# Mutating a Nanobody Against a Sulfurimonas Hemerythrin Family Protein

The target is a hemerythrin family protein from Sulfurimonas.

Target sequence: MQINDELKWNNVYSVGIESIDTQHKKLFEIVNRLFAIENTSDKTEEIKKILYEFSDYMRTHFDDEEKYMLSIGYPDIKEHILLHQNLVESLASVMNTPADIETIKTKMNVIAKEILVNHIVKEDTKILAHKLVKKYK

Starting nanobody (VHH), with both chains numbered sequentially: QVQLVESGGGLVQPGGRLRLSCAASGFHFGFISMQWYRQSPGTERELVAAIKPYRGTTDYGDSVKGRFTISRDNAKTTVYLEMNSLKPEDTATYYCSAQFLWDDYWGRGTQVTVSS

Here is the predicted structure of the unmutated complex.
């Protein structure tokens, strides 16, 4: 419950690229919709739909970000792609392992907190830092 | 509409090679694991190879390790099985499979026959 209330966009998550920031905001919206659904068995199809939306959006986002990193010659692109691989594997595990809705939400809470928030704050902002260093050299 | 379609099977001599393809549609291809299984008459289906989502790692059954290679092309939404050094024991119907949103999906299979 409190994690849903705390998963809100603010400027700490900005990487300074409007199109990428807009994508990150959509990810927060999808996660918040997931946590708003009741933990009852009649909501399974709604959960599946949201997990599908989450995976579709993340695929698009990771593809766009990897293309951008290539276009600017980002030096740590291989390491960043490995982080994307780990995120995809975590989400795929949730999608491919049947469980009750409470268990799905618990696993997605870990994914949302450690992967989307920490990945965005710790790793994606390094892309901006690289751009700024290159620009001023 | 979710669908898996295998192709590339056929008759080949021992020591030969084949490439199987599994075209996937209606999936979120980058977010699914894909597997190849095989089955000979009178036996249970046997896992041959698996590949994790996205750019994921691969795994193989002991009987094919070193001879078979699984790969994926996310742009073409297709998984491949390169089969080298084929043996009569590799004769089977080969199936691709995936789990997607808690359901199992299987192709209809493609026959591989290794015979002189």
């Amino acid at each position: 419950m409190q994690i849903n209330d705390e998963l809100k966009w603010n400027n700490v998550y900005s990487v300074g690229i409007e199109s990428i920031d807009t994508q990150h905001k959509k990810l927060f919206e999808i996660v918040n919709r997931l946590f708003a659904i009741e933990n009852t068995s009649d909501k399974t199809e709604e959960i599946k739909k949201i997990l599908y939306e989450f995976s579709d959006y993340m695929r698009t986002h990771f593809d766009d970000e990897e293309k951008y990193m290539l276009s600017i010659g980002y030096p740590d692109i291989k390491e960043h792609i490995l982080l994307h691989q780990n995120l995809v594997e975590s989400l795929a595990s949730v999608m491919n392992t049947p469980a009750d809705i409470e268990t799905i939400k618990t696993k997605m809470n870990v994914i949302a907190k450690e992967i989307l928030v920490n990945h965005i704050v710790k790793e994606d902002t390094k892309i901006l830092a690289h751009k700024l260093v290159k620009k001023y050299k | 509409q979710v669908q898996l379609v295998e192709s590339g099977g056929g008759l080949v001599q021992p020591g030969g090679r084949l490439r199987l393809s599994c075209a996937a549609s209606g999936f979120h291809f980058g977010f699914i694991s894909m597997q190849w299984y095989r089955q000979s008459p009178g036996t249970e289906r046997e896992l041959v190879a698996a590949i994790k989502p996205y750019r994921g790692t691969t795994d193989y059954g002991d009987s094919v390790k070193g001879r078979f290679t699984i790969s994926r092309d996310n742009a073409k939404t297709t998984v491949y099985l390169e089969m080298n050094s084929l043996k009569p024991e590799d004769t089977a119907t080969y199936y691709c499979s995936a789990q997607f949103l808690w359901d199992d999906y299987w192709g209809r299979g493609t026959q591989v026959t290794v015979s002189s």

Every structure, contact and binding effect described here was computed, not measured in an experiment.

## F31V

F31 is in CDR1. In the starting design, the first baseline, its ring lay against the target's S55, M58, R59, V88 and L91. The mutation swapped it for valine, which is also hydrophobic but much smaller.

Predicted binding was unchanged, so the baseline stayed as it was. V31 kept S55, picked up Y52 and lost the other four contacts. Elsewhere, the binder's S33 gained a hydrogen bond to the target's N96, and W102 reached I101. Those gains may have offset the lost ring contacts.

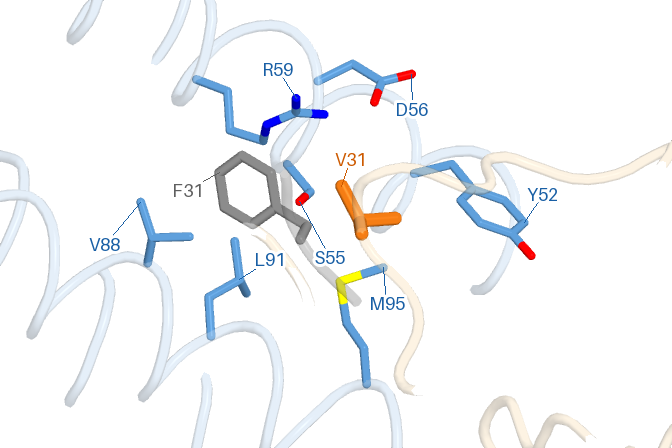
F31V with the old side chain in gray, the new one in orange and the target's Y52, S55, D56, R59, V88, L91 and M95 in blue. In every panel, a dashed line is a polar contact in that particular model; some don't hold up in repeat predictions, and the text doesn't count them.

## W102L

W102, in CDR3, was surrounded by the target's T44, K48, N96, P98 and I104, and its side chain hydrogen-bonded to the backbone of M95. Leucine is still hydrophobic, but it is smaller and has no hydrogen-bonding group in its side chain.

The variant ranked worse than the baseline, which was kept. The model did not settle on a reliable placement for L102, so there are no new contacts to compare. A likely reason is that leucine can replace neither the indole's bulk nor its hydrogen bond.

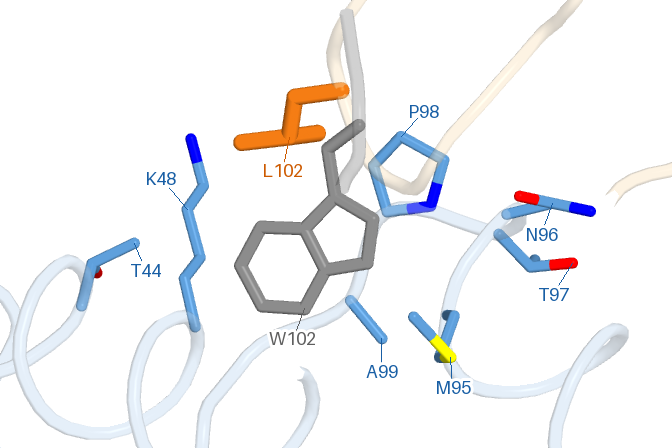
W102L, with the variant laid onto the earlier design's pose, beside the target's T44, K48, M95, N96, T97, P98 and A99.

## R55Y + G56E + L101N

This step changed two CDR2 residues and one in CDR3. R55 formed a salt bridge with the target's E66, and its backbone hydrogen-bonded to Q85. G56 had only marginal contact with Q85. L101 sat against K48 and M95, with a backbone hydrogen bond to K48.

The triple mutant scored far below the baseline and was dropped. None of the three new residues could be placed with confidence. The set removed a positive charge near E66, added a negative one and put a polar side chain where a hydrophobic one had been. Any of these could have hurt, and the step cannot separate them.

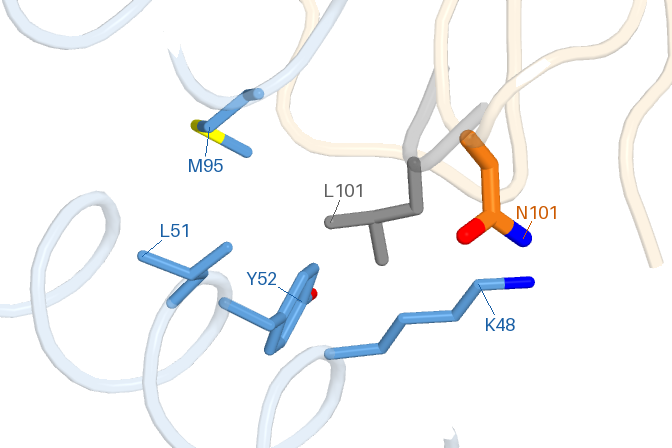
L101N from the triple mutant, laid onto the earlier design's pose, with the target's K48, L51, Y52 and M95.

## F31K + Q99L + W102I

Here F31 became lysine, and two CDR3 residues changed with it. F31 still had its contacts with S55, M58, R59, V88 and L91 of the target. Q99 only grazed N96. W102 had the broad contacts described above, including the hydrogen bond to the backbone of M95.

This combination also ranked far worse, and the baseline did not move. The predicted pose was too uncertain to give contacts for the new residues. Losing the tryptophan probably contributed, since W102L alone had also ranked worse, but the shares of K31 and L99 remain unknown.

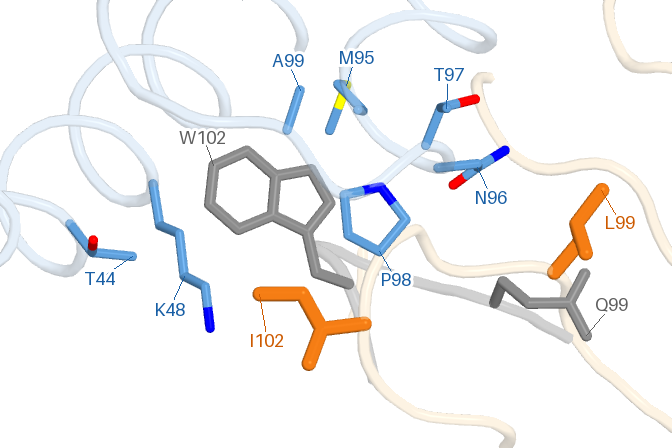
Q99L and W102I, laid onto the earlier design's pose, near the target's T44, K48, M95, N96, T97, P98 and A99.

## F31N

This step returned to F31 alone, still touching S55, M58, R59, V88 and L91. Asparagine is small and polar, so it gives up the aromatic surface but can form hydrogen bonds.

The result was level with the baseline, which stayed in place. The side chain of N31 hydrogen-bonded to the backbone of the target's S55 and otherwise touched only that residue. S33 again gained a hydrogen bond to N96, while K52 and P53 of the binder made new contacts with E89 and V88. Polar contacts may have compensated for the missing ring.

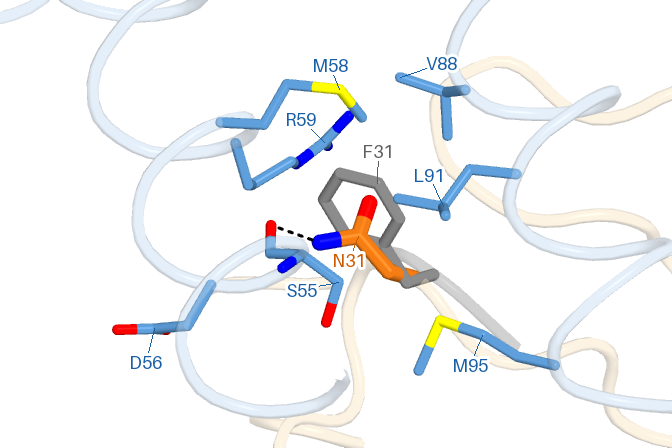
F31N with the target's S55, D56, M58, R59, V88, L91 and M95.

## F31Y

Tyrosine keeps the aromatic ring of F31 and adds a hydroxyl. The residue it replaced had the same five target neighbors as before.

Despite a richer set of contacts, predicted binding was unchanged, and the mutation was not carried forward. Y31 kept all five neighbors, added A92 and M95, and hydrogen-bonded to the backbone of S55 through its side chain and to N96 through its own backbone. L101 and W102 also gained hydrophobic contacts. The contacts do not explain why none of this raised the ranking.

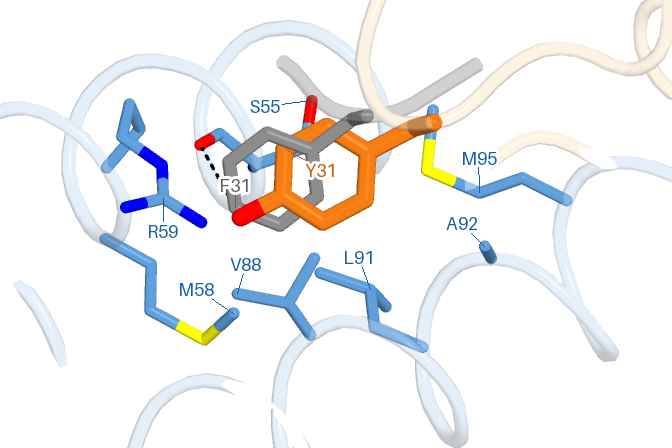
F31Y with the target's S55, M58, R59, V88, L91, A92 and M95.

## D103I

D103, near the end of CDR3, came only slightly into contact with the target's K48. Isoleucine replaces its negative charge with a hydrophobic side chain.

The change was computed to be unfavorable, so D103 stayed in the baseline. I103 had no dependable predicted position. One plausible reason is charge: an aspartate near a lysine is a natural match, and isoleucine cannot provide it.

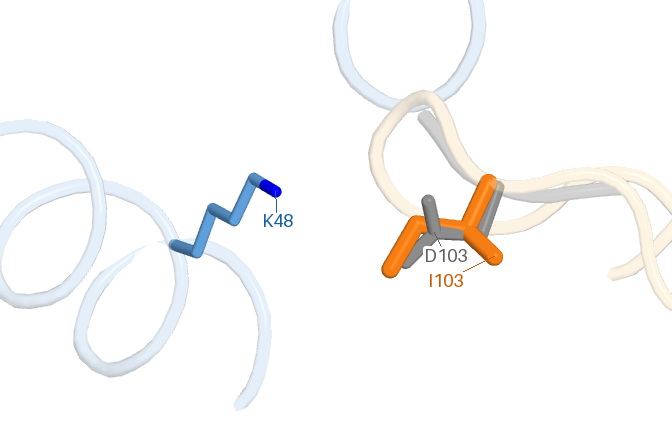
D103I with the target's K48.

## Y54P

Y54, in CDR2, hydrogen-bonded to the target's E66 and rested against Q85 and V88. Proline is smaller and more rigid, and its side chain cannot form that hydrogen bond.

This variant ranked better and became the new baseline. P54 kept Q85 and V88 and added E89. In CDR3, Q99 reached P98, L101 reached L51 and W102 reached I47, although P53 lost A92 and F100 lost Y52. The likely benefit is a compact nonpolar residue that still covers V88, perhaps helped by the shifts in CDR3.

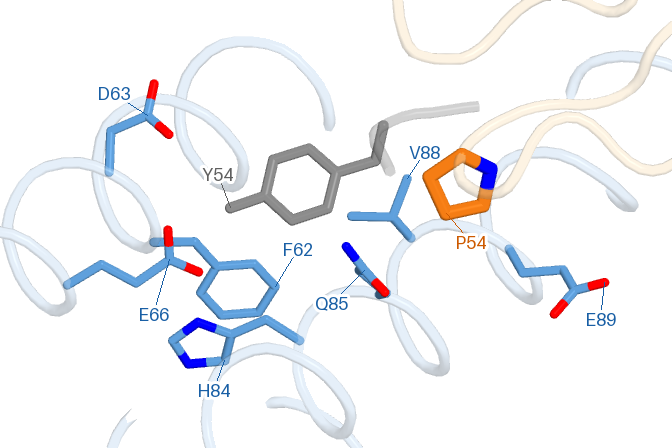
Y54P with the target's F62, D63, E66, H84, Q85, V88 and E89.

## F27M + P54H + W102L

Three positions changed on the new baseline. F27, in CDR1, had only a glancing contact with the target's Y52. P54 touched Q85, V88 and E89. W102 now contacted T44, I47, K48, P98, I101 and I104, and its side chain hydrogen-bonded to the backbone of A99.

The trio scored far below the baseline and was discarded. Once more, the new side chains had no trustworthy placement. Loss of the tryptophan's bulk fits the earlier W102L result, but M27 and H54 may have added to the damage.

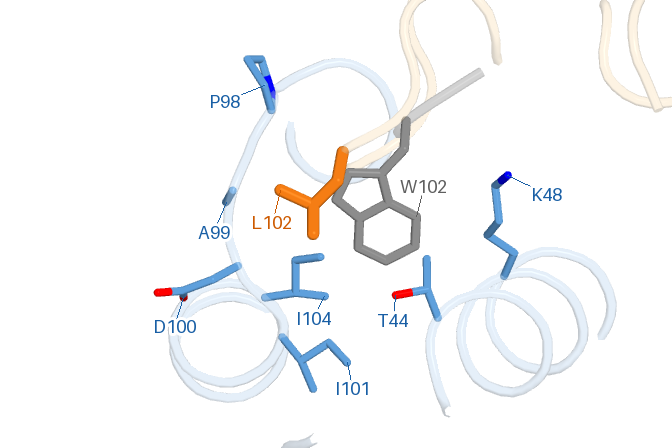
W102L from the triple mutant with the target's T44, K48, P98, A99, D100, I101 and I104.

## F100L

F100, in CDR3, lay against the target's K48 and M95 in the current baseline. Leucine preserves the hydrophobic character but loses the aromatic ring.

Predicted binding was greatly reduced, and F100 was retained. L100 touched Y52 instead of K48 and M95, and the neighboring W102 lost its contact with P98. The smaller side chain may have filled this part of the interface less well, though these modest shifts hardly account for so large a drop.

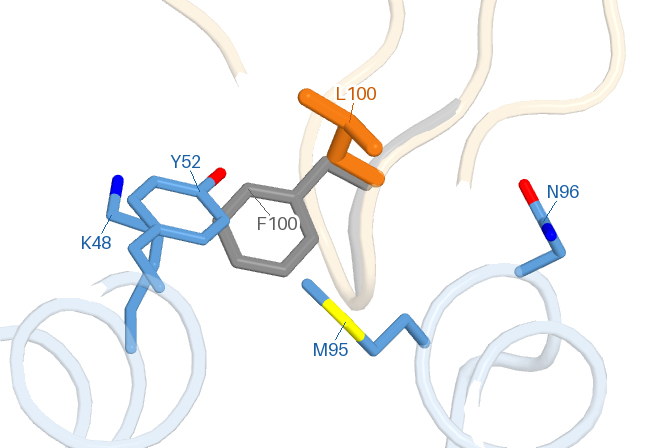
F100L with the target's K48, Y52, M95 and N96.

## R55F

After Y54P, R55 had new partners: a hydrogen bond to the target's N86 and a salt bridge with E89. Phenylalanine gives up both in exchange for a large aromatic surface.

The mutant scored above the baseline and replaced it. F55 made contact with L82, Q85 and E89. The gain probably reflects hydrophobic contact with L82 and the nonpolar parts of its neighbors, which in this model outweighed a salt bridge at the same spot.

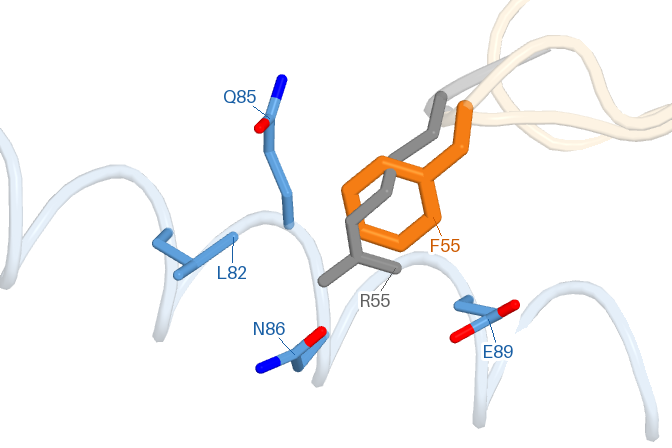
R55F with the target's L82, Q85, N86 and E89.

## S33T

S33, in CDR1, hydrogen-bonded to the target's N96 through its backbone. Threonine keeps the hydroxyl and adds a methyl group.

The two designs ranked about the same, and S33 stayed in the baseline. T33 made the same backbone hydrogen bond, while H28 gained contact with S55, including a hydrogen bond. So conservative a change would not be expected to matter much while the main contact is preserved.

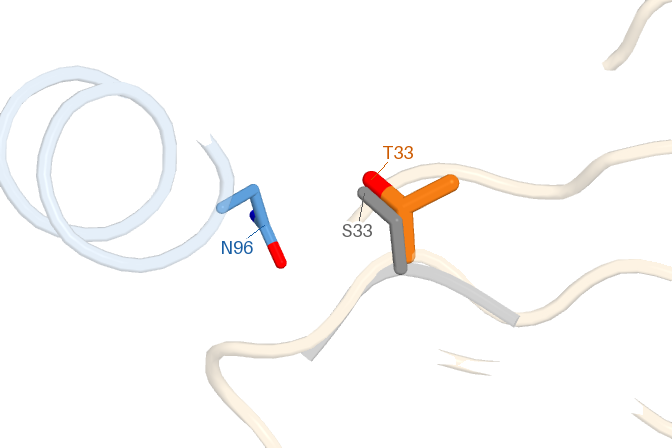
S33T with the target's N96.

## L101M

L101 was in contact with the target's K48, L51, M95 and I104, and it shared a backbone-to-backbone hydrogen bond with M95. Methionine is also hydrophobic, but longer and more flexible.

The variant ranked worse, so leucine remained. M101 reproduced every one of those contacts, and S33 gained a hydrogen bond to N96. However, W102 lost I101, and D103 lost K48. Those losses next door may be the cause, because the contacts of residue 101 itself do not explain the result.

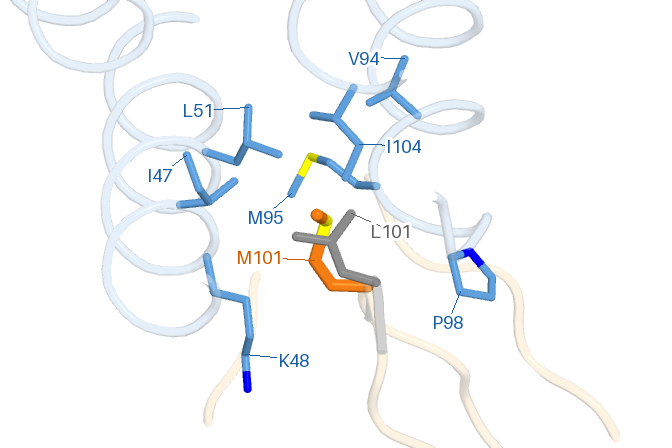
L101M with the target's I47, K48, L51, V94, M95, P98 and I104.

## H28R + I32Y + S33T

All three mutations were in CDR1. H28 touched the target's Y52, D56 and R59. I32 was only at the edge of M95 and N96, and S33 had its backbone hydrogen bond to N96.

Together they ranked better, and the triple mutant became the baseline. R28 kept Y52 and formed a salt bridge with D56. Y32 had only slight contact with K48, Y52 and N96, while T33 still hydrogen-bonded to N96. F31 gave up M58, R59 and V88 but gained Y52, which F100 also reached. The new charge pair is a reasonable explanation, but I32Y was never tested alone. S33T had made no difference by itself.

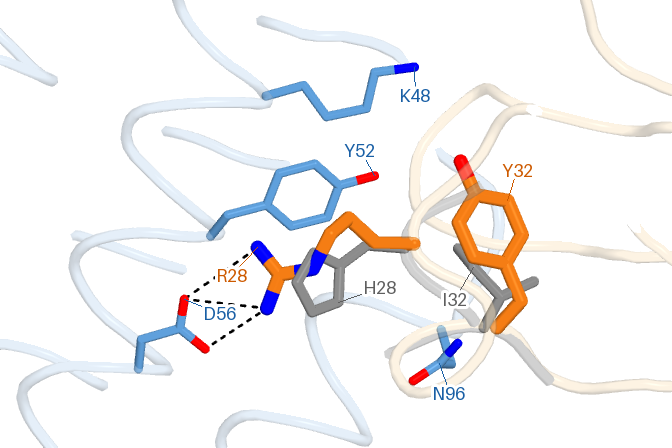
H28R and I32Y, with the old binder laid onto the new pose, near the target's K48, Y52, D56 and N96.

## F100L on the new baseline

The same swap was repeated in the changed surroundings, where F100 contacted the target's K48, Y52 and M95.

This time predicted binding was unchanged, and the baseline kept its phenylalanine. L100 held on to Y52 and M95 and lost only K48. Keeping most of the hydrophobic contact may be why the smaller side chain was tolerated here.

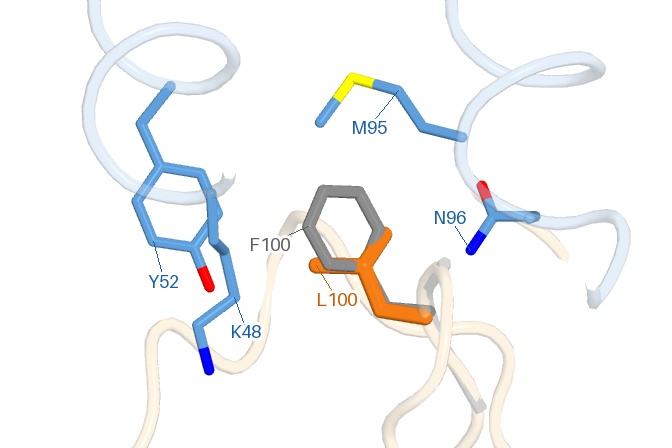
F100L in the later baseline with the target's K48, Y52, M95 and N96.

## The resulting design

The best design carried H28R + I32Y + S33T + Y54P + R55F, and it ranked far better than the starting nanobody.

Final sequence: QVQLVESGGGLVQPGGRLRLSCAASGFRFGFYTMQWYRQSPGTERELVAAIKPPFGTTDYGDSVKGRFTISRDNAKTTVYLEMNSLKPEDTATYYCSAQFLWDDYWGRGTQVTVSS

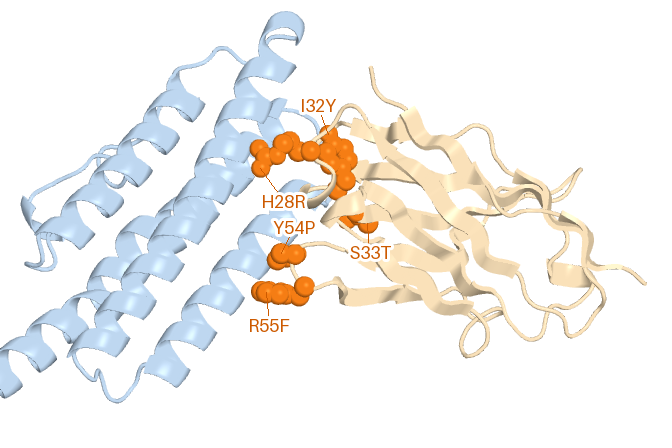
The whole final complex, with the target in pale blue, the binder in pale orange and the side chains that differ from the start as orange spheres.

## What this target wants from a binder

The predictions favor a hydrophobic CDR3 core. W102 covers the target's T44, I47, I101 and I104, and it should stay a large aromatic: leucine ranked worse alone, and the leucine and isoleucine combinations did far worse. L101 suits K48, L51, M95 and I104, and even methionine cost something. At position 100, phenylalanine is the safer choice, since leucine was costly in one background and neutral in another.

Beside that core, an acid at position 103 suits K48, and the final model shows a salt bridge there. Isoleucine is best avoided.

In CDR2, the predictions favor compact, nonpolar P54 near V88 and aromatic F55 near Q85 and E89. The starting tyrosine and arginine made polar contacts there, yet ranked lower.

CDR1 is more forgiving. Position 31 accepted valine, asparagine and tyrosine without a change in rank, while lysine was tried only in a failed combination. Serine and threonine both work at position 33, next to N96. Arginine at position 28 is a promising match for D56, but its benefit was never separated from that of I32Y.

The broader lesson is that more contacts did not always mean a better rank, and that the same mutation can behave differently once its neighbors change.